Client: The target is the molybdopterin synthase sulfur carrier subunit from Verrucomicrobiota.

Target sequence: MQITILYFAQLAELAGKTEEQRHVDSSSVEQLYHSLKEDYTFPHSFDAIQVAINHELTPEGRPLQDGDTLTFLPPMTGG

Starting minibinder: SEAEKMRRIIRKMLSILKAVREDGKPEKYLEELRELKEEAEEELPPYFPDFKPALDTLEIFIRAKQ

The two are predicted to dock like this:
Amino acid sequence: MQITILYFAQLAELAGKTEEQRHVDSSSVEQLYHSLKEDYTFPHSFDAIQVAINHELTPEGRPLQDGDTLTFLPPMTGG
Amino acid sequence: SEAEKMRRIIRKMLSILKAVREDGKPEKYLEELRELKEEAEEELPPYFPDFKPALDTLEIFIRAKQ
């Protein structure tokens, strides 16, 4: 399936881009994030980042569908 | 609560992102982004350093559509 990925803040800096498209064989957001974390050396665990699918925050996540837009934001922790 | 304020600001950011990507009306969203930056700084001052880079990324998305 083909997924559009948007990166915010530090994640965009580390990826060197704000947007890319990827072909993925799994519908798992977590598996996709782990692959991206390895590729770009993201420092955050999946539990710490925030995820939106089609511009709606999805804290529990859901299986990805072909053509979904997936947004990753780093944690907003303050302090 | 701070969590509710944080979710509200993030949802507003995502709403702007959706509108820019779907409607193609980027110029009016720069003003909405400016207002959202002020809201984030006023309502969540300790968290604003984390929000500012995300809001700056949203500005990149808005300007890319112009």

Every structure and binding outcome here is a computed prediction, not a measurement.

How would you tag the binder's Tyr47→Glu/Leu58→Tyr design: better, worse or tie?

Consultant: Far worse, by prediction. In the parent, the best design so far, Tyr47 on helix 3 rests against target Thr77 and Gly78, while binder Leu58 grazes target Phe8. The new design has no reliable placement, so contacts cannot tell us which edit hurts.

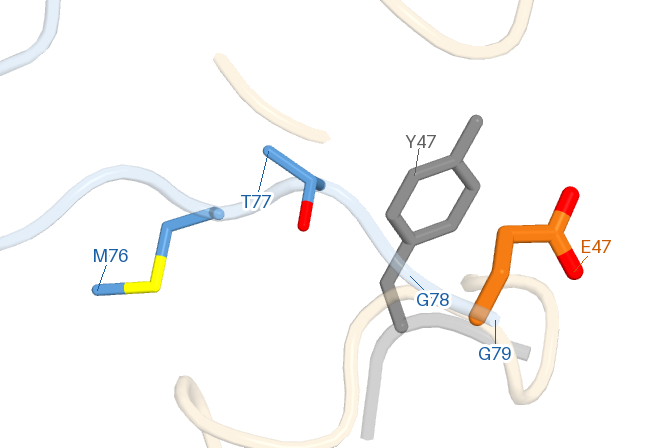
Tyr47→Glu overlaid on the parent's pose near target Met76 to Gly79, with the old side chain gray, the new one orange and target residues blue. Each close-up shows one of several predicted models, with close polar atoms joined by dashes; the description keeps to bonds found in a majority of the models.

Client: Does Ile10→Thr/Glu38→Ala strengthen binding?

Consultant: No, predicted binding stays about the same, and the parent stays. On helix 1, threonine meets target Leu57 as isoleucine does, suggesting that a smaller, polar group is tolerated. Binder position 38, on helix 2, has no lasting target contact either way.

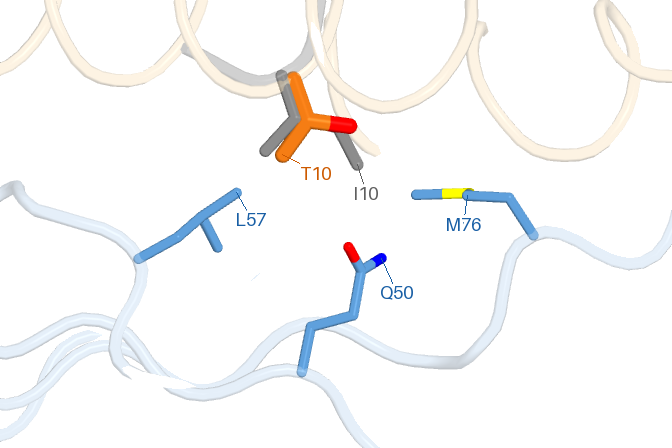
Ile10→Thr beside target Gln50, Leu57 and Met76.

Client: Is Tyr47→Ser/Thr57→Glu worse at binding than the parent?

Consultant: Yes, it is predicted to be much worse. Serine only brushes the target's tail, where tyrosine offers a broad ring. On helix 3, Glu57 keeps threonine's contact with target Phe8 and hydrogen bond to the Ala9 backbone, and adds target Thr18. A charge beside Phe8 may be costly, but either edit could be responsible.

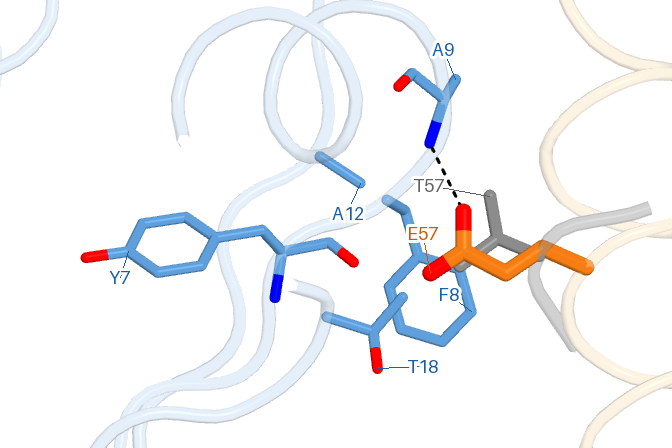
Thr57→Glu near target Phe8, Ala9 and Thr18.

Client: Better, worse or tie for Glu22→Arg/Thr57→Ile?

Consultant: Far worse in the prediction. No dependable bound arrangement emerges. Binder Glu22 has no regular target contact in the parent, so suspicion falls on isoleucine, which lacks threonine's hydrogen-bonding hydroxyl, though this pairing cannot prove it.

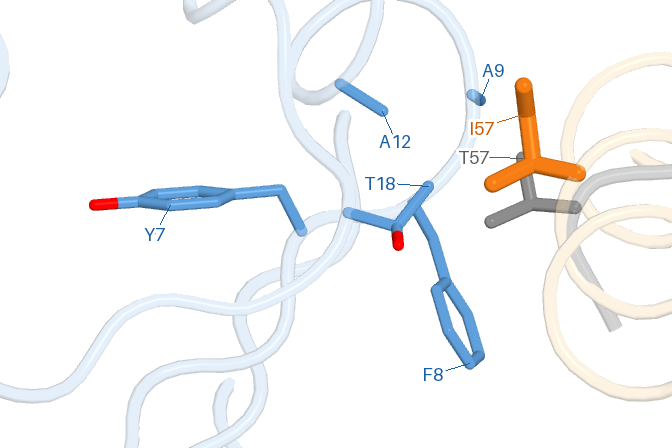
Thr57→Ile near target Phe8, Ala9 and Thr18.

Client: Does Arg11→Gln/Leu58→Phe strengthen binding?

Consultant: No, modelled binding gets weaker. Where arginine skims target Leu57, glutamine hydrogen-bonds to the backbone of target His55 and Leu57. Binder position 58 still hardly reaches target Phe8. Meanwhile, binder Leu14 loses target Ala52, and binder Leu17 loses target Leu6 and Phe8. The new bonds apparently cannot repay the lost nonpolar packing.

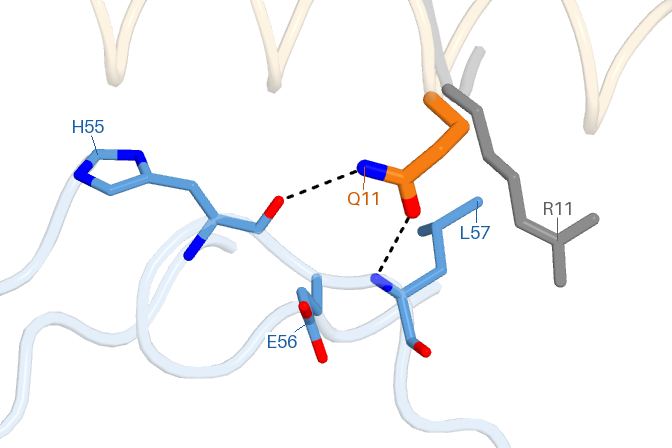
Arg11→Gln beside target His55, Glu56 and Leu57.

Client: Is Leu17→Val/Pro53→Ile worse than the parent?

Consultant: Yes, it is computed to be worse. Leu17, on helix 1, fits against target Leu6, Phe8 and His55, which the shorter valine scarcely reaches. Binder Ile53 keeps proline's contact with target Ala9, but binder Arg21 and Phe61 also lose packing. Reach at position 17 probably matters, although isoleucine may contribute.

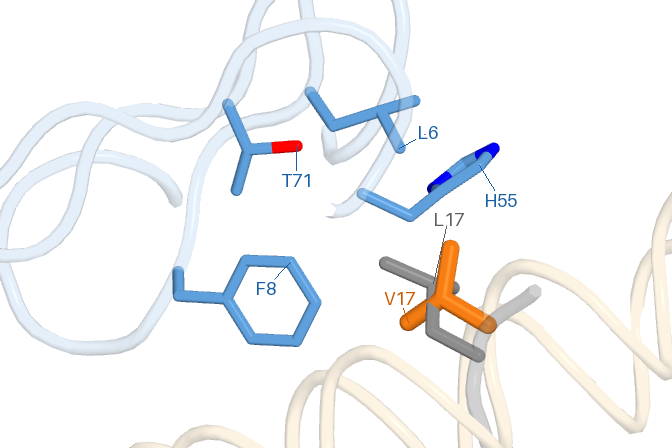
Leu17→Val among target Leu6, Phe8, His55 and Thr71.

Client: Which tag fits Asp50→Arg/Thr57→Phe?

Consultant: Worse, by a wide predicted margin. Binder Arg50 still lies against target Met76 but loses aspartate's hydrogen bonds to the backbone of target Thr77 and Gly78. Binder Phe57 meets target Ala9 and Ala12, giving up threonine's hydrogen bond and its contact with target Phe8. Helix 3 seems to miss these polar anchors.

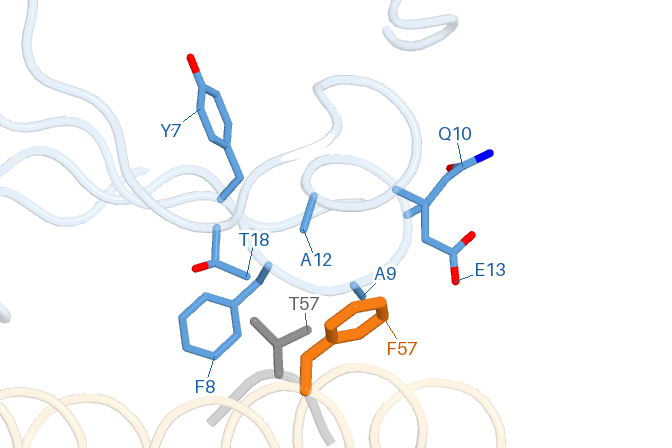
Thr57→Phe near target Phe8, Ala9 and Ala12.

Client: Does Lys18→Tyr/Ala54→Phe strengthen binding?

Consultant: No, expected binding is about the same, so neither edit is kept. Tyrosine leans on target His55 as lysine does. On helix 3, Phe54 covers target Phe8, Ala9, Leu73, Pro74 and Met76, a patch alanine hardly reaches. However, binder Tyr47 and Asp50 lose contacts with the target's tail, perhaps cancelling the gain.

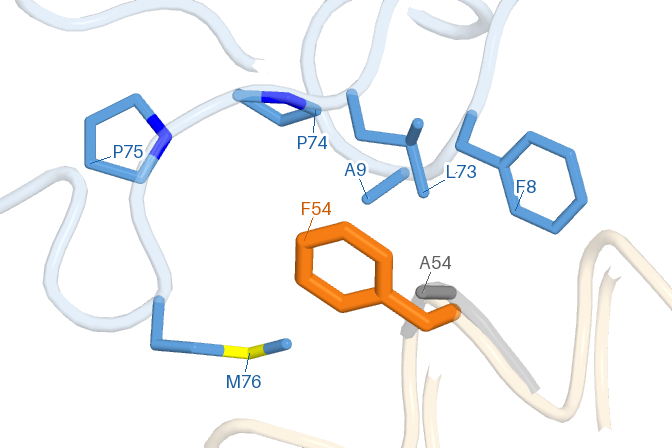
Ala54→Phe among target Phe8, Ala9, Leu73, Pro74 and Met76.

Client: Is Arg21→Asn/Thr57→Asp worse than the parent?

Consultant: Yes, predicted binding is far weaker. On helix 1, asparagine loses arginine's salt bridge to target Glu19 and its packing against target Leu6. Binder Asp57 preserves threonine's contacts but brings a charge beside target Phe8, which binder Met13 and Phe61 no longer cover. Both edits plausibly hurt.

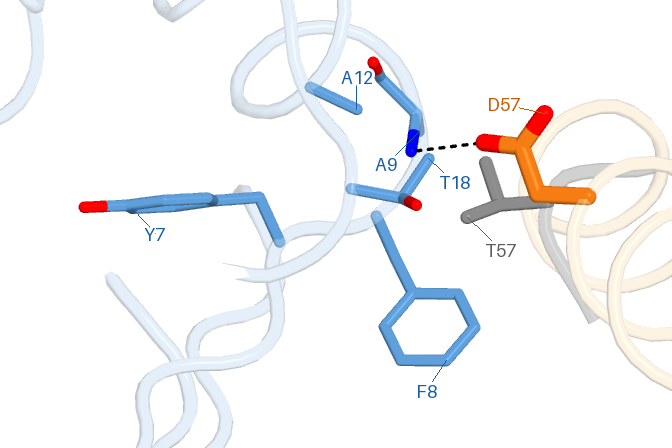
Thr57→Asp near target Phe8, Ala9 and Thr18.

Client: Better, worse or tie for Glu38→Arg/Pro53→Ala?

Consultant: Better, by prediction, and this becomes the parent. Binder position 38 remains off the interface, and alanine keeps proline's contact with target Ala9. Binder Met13 gains target Leu73, and binder Tyr47 gains target Met76. Removing proline may let helix 3 settle more favorably, but the edits' effects cannot be separated.

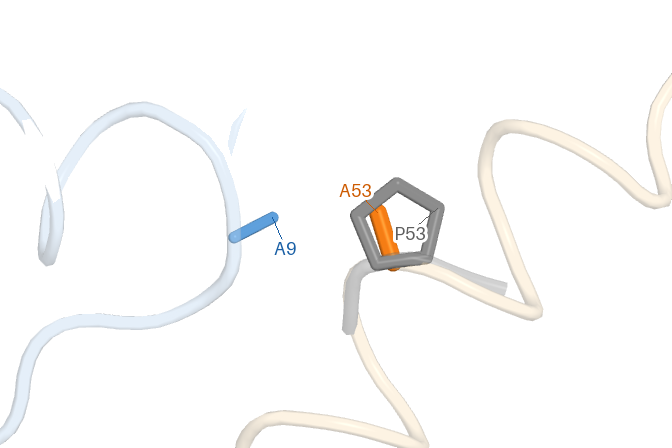
Pro53→Ala beside target Ala9.

Client: Does Met13→Tyr/Leu14→Tyr strengthen binding?

Consultant: No, computed binding gets much weaker. In the parent's helix 1, Met13 sits against target Phe8 and Leu73, and its neighbor Leu14 against target Ala52, His55 and Leu57. The tyrosines may be too bulky there, though without a trustworthy pose that remains a guess.

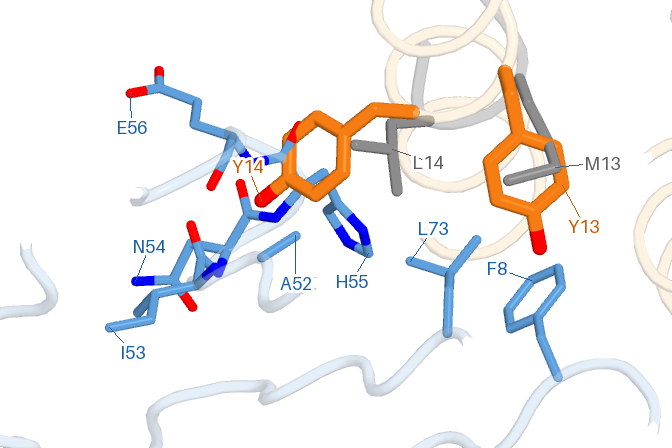
Met13→Tyr/Leu14→Tyr overlaid on the parent's pose near target Phe8, Ala52, His55 and Leu73.

Client: Is Ala54→Leu/Ile60→Lys worse than the parent?

Consultant: No, it is predicted to be better, and both edits carry forward. Leucine reaches beyond alanine to nestle against target Phe8, Leu73, Pro74 and Met76. Unlike the Phe54 design, this one keeps its hold on the target's tail. Binder position 60 only grazes target Thr18 either way, so leucine is the likelier contributor, though it is never tried alone.

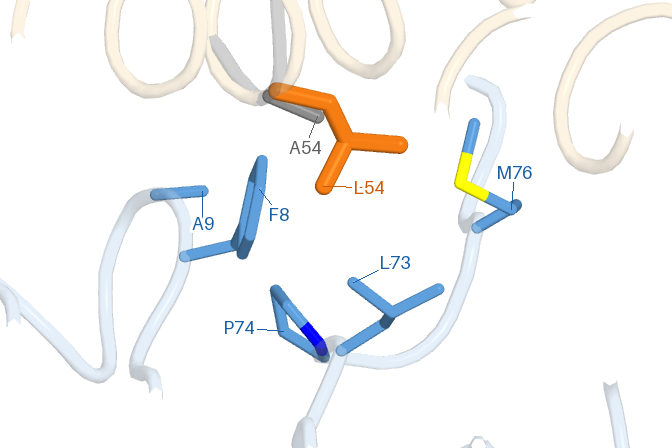
Ala54→Leu among target Phe8, Leu73, Pro74 and Met76.

Client: How would you tag Glu2→Met/Tyr47→Gly?

Consultant: Worse, as modelled. Binder position 2 makes no persistent target contact with either side chain. Glycine gives up tyrosine's packing along target Met76 to Gly78, and binder Asp50 loses its hydrogen bond to target Thr77. The ring probably helps hold this tail in place.

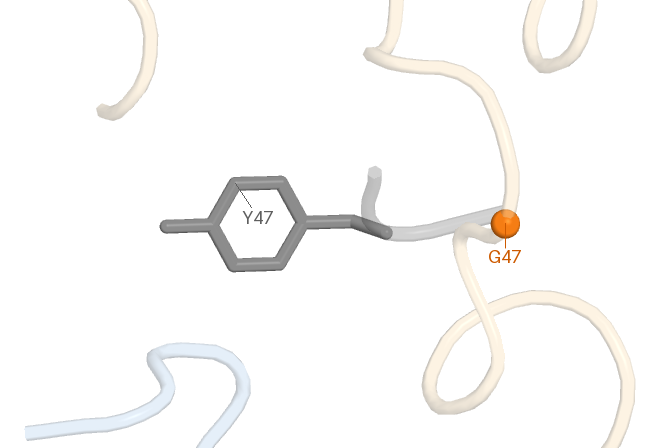
Tyr47→Gly with the parent overlaid on the new pose and no target residue near enough to draw.

Client: Does Ala19→Asp/Pro46→Gly strengthen binding?

Consultant: No, predicted binding is about level, and the parent stands. Binder position 19 stays off the interface, while glycine, like proline, only skims target Gly78 and Gly79. Binder Leu54 slips off target Pro74 at no evident cost.

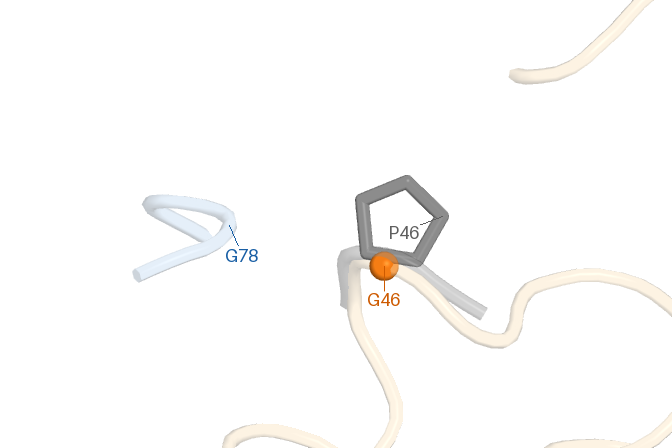
Pro46→Gly beside target Gly78.

Client: Is Pro46→Gly/Phe61→Met worse than the parent?

Consultant: No, it is equivalent in the prediction, and is not kept. Binder position 46 remains peripheral. On helix 3, Met61 retains phenylalanine's contacts with target Phe8 and Thr18 but loses target Leu6. A flexible nonpolar chain seems an adequate substitute for the ring.

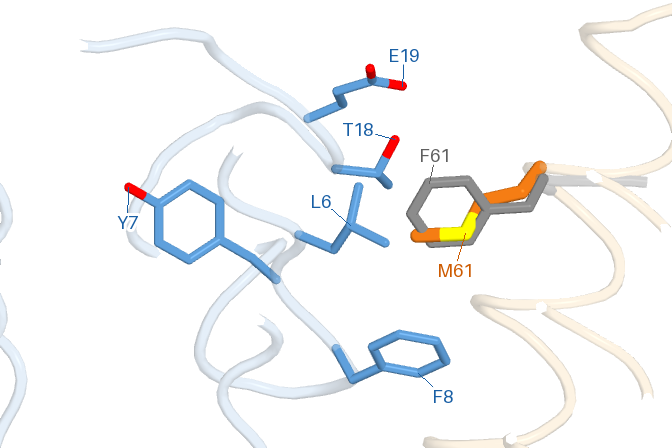
Phe61→Met near target Leu6, Phe8 and Thr18.

Client: Better, worse or tie for Lys5→Arg/Met13→Leu?

Consultant: A predicted tie, leaving the parent in place. Neither side chain at binder position 5 consistently meets the target. Leucine keeps methionine's contact with target Phe8 but not Leu73, which may matter little because binder Leu54 also covers it.

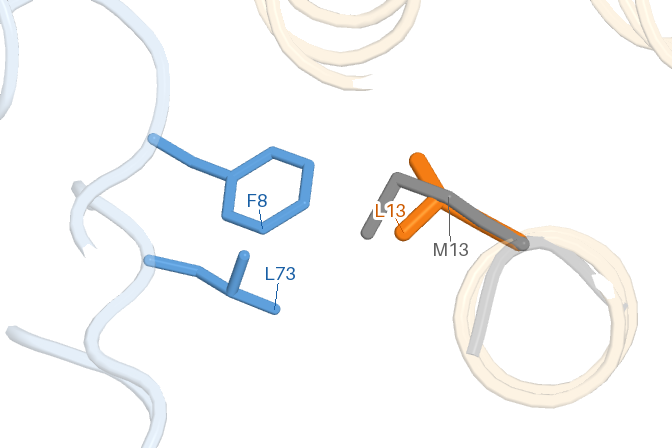
Met13→Leu beside target Phe8 and Leu73.

Client: Which design is best overall?

Consultant: The one carrying Glu38→Arg/Pro53→Ala/Ala54→Leu/Ile60→Lys. It is predicted to bind far better than the start, with a confidently modelled interface.

Its sequence: SEAEKMRRIIRKMLSILKAVREDGKPEKYLEELRELKREAEEELPPYFPDFKALLDTLEKFIRAKQ

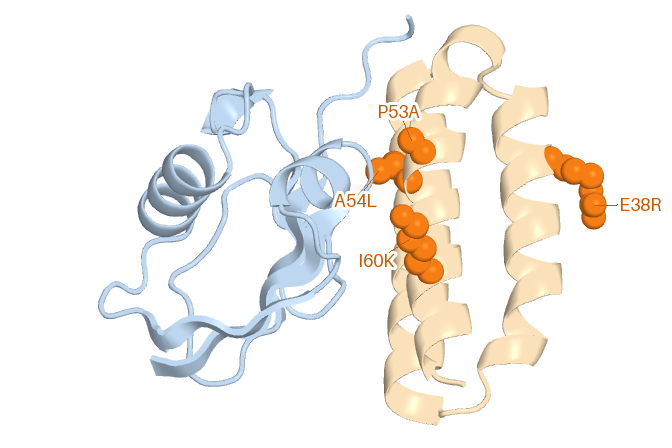
The final complex, with the target pale blue, the binder pale orange and side chains changed from the start as orange spheres.

Client: What does this target want from a binder?

Consultant: The predictions favor a largely nonpolar face on helices 1 and 3, with polar anchors, though paired edits make each position's role an inference. Binder Met13, Leu17, Leu54 and Phe61 surround target Phe8, while binder Leu14 covers target Ala52, His55 and Leu57. Medium-sized hydrophobic side chains suit this face: leucine at 54 alongside alanine at 53 is favored, and leucine at 13 or methionine at 61 is tolerated.

The favored anchors are binder Thr57 for the target's Ala9 backbone, binder Asp50 and the aromatic Tyr47 for its tail, and binder Arg21 for its Glu19. The predictions argue against shrinking binder positions 17 or 47, putting tyrosines at both 13 and 14, or replacing Thr57 with a charged or larger nonpolar residue.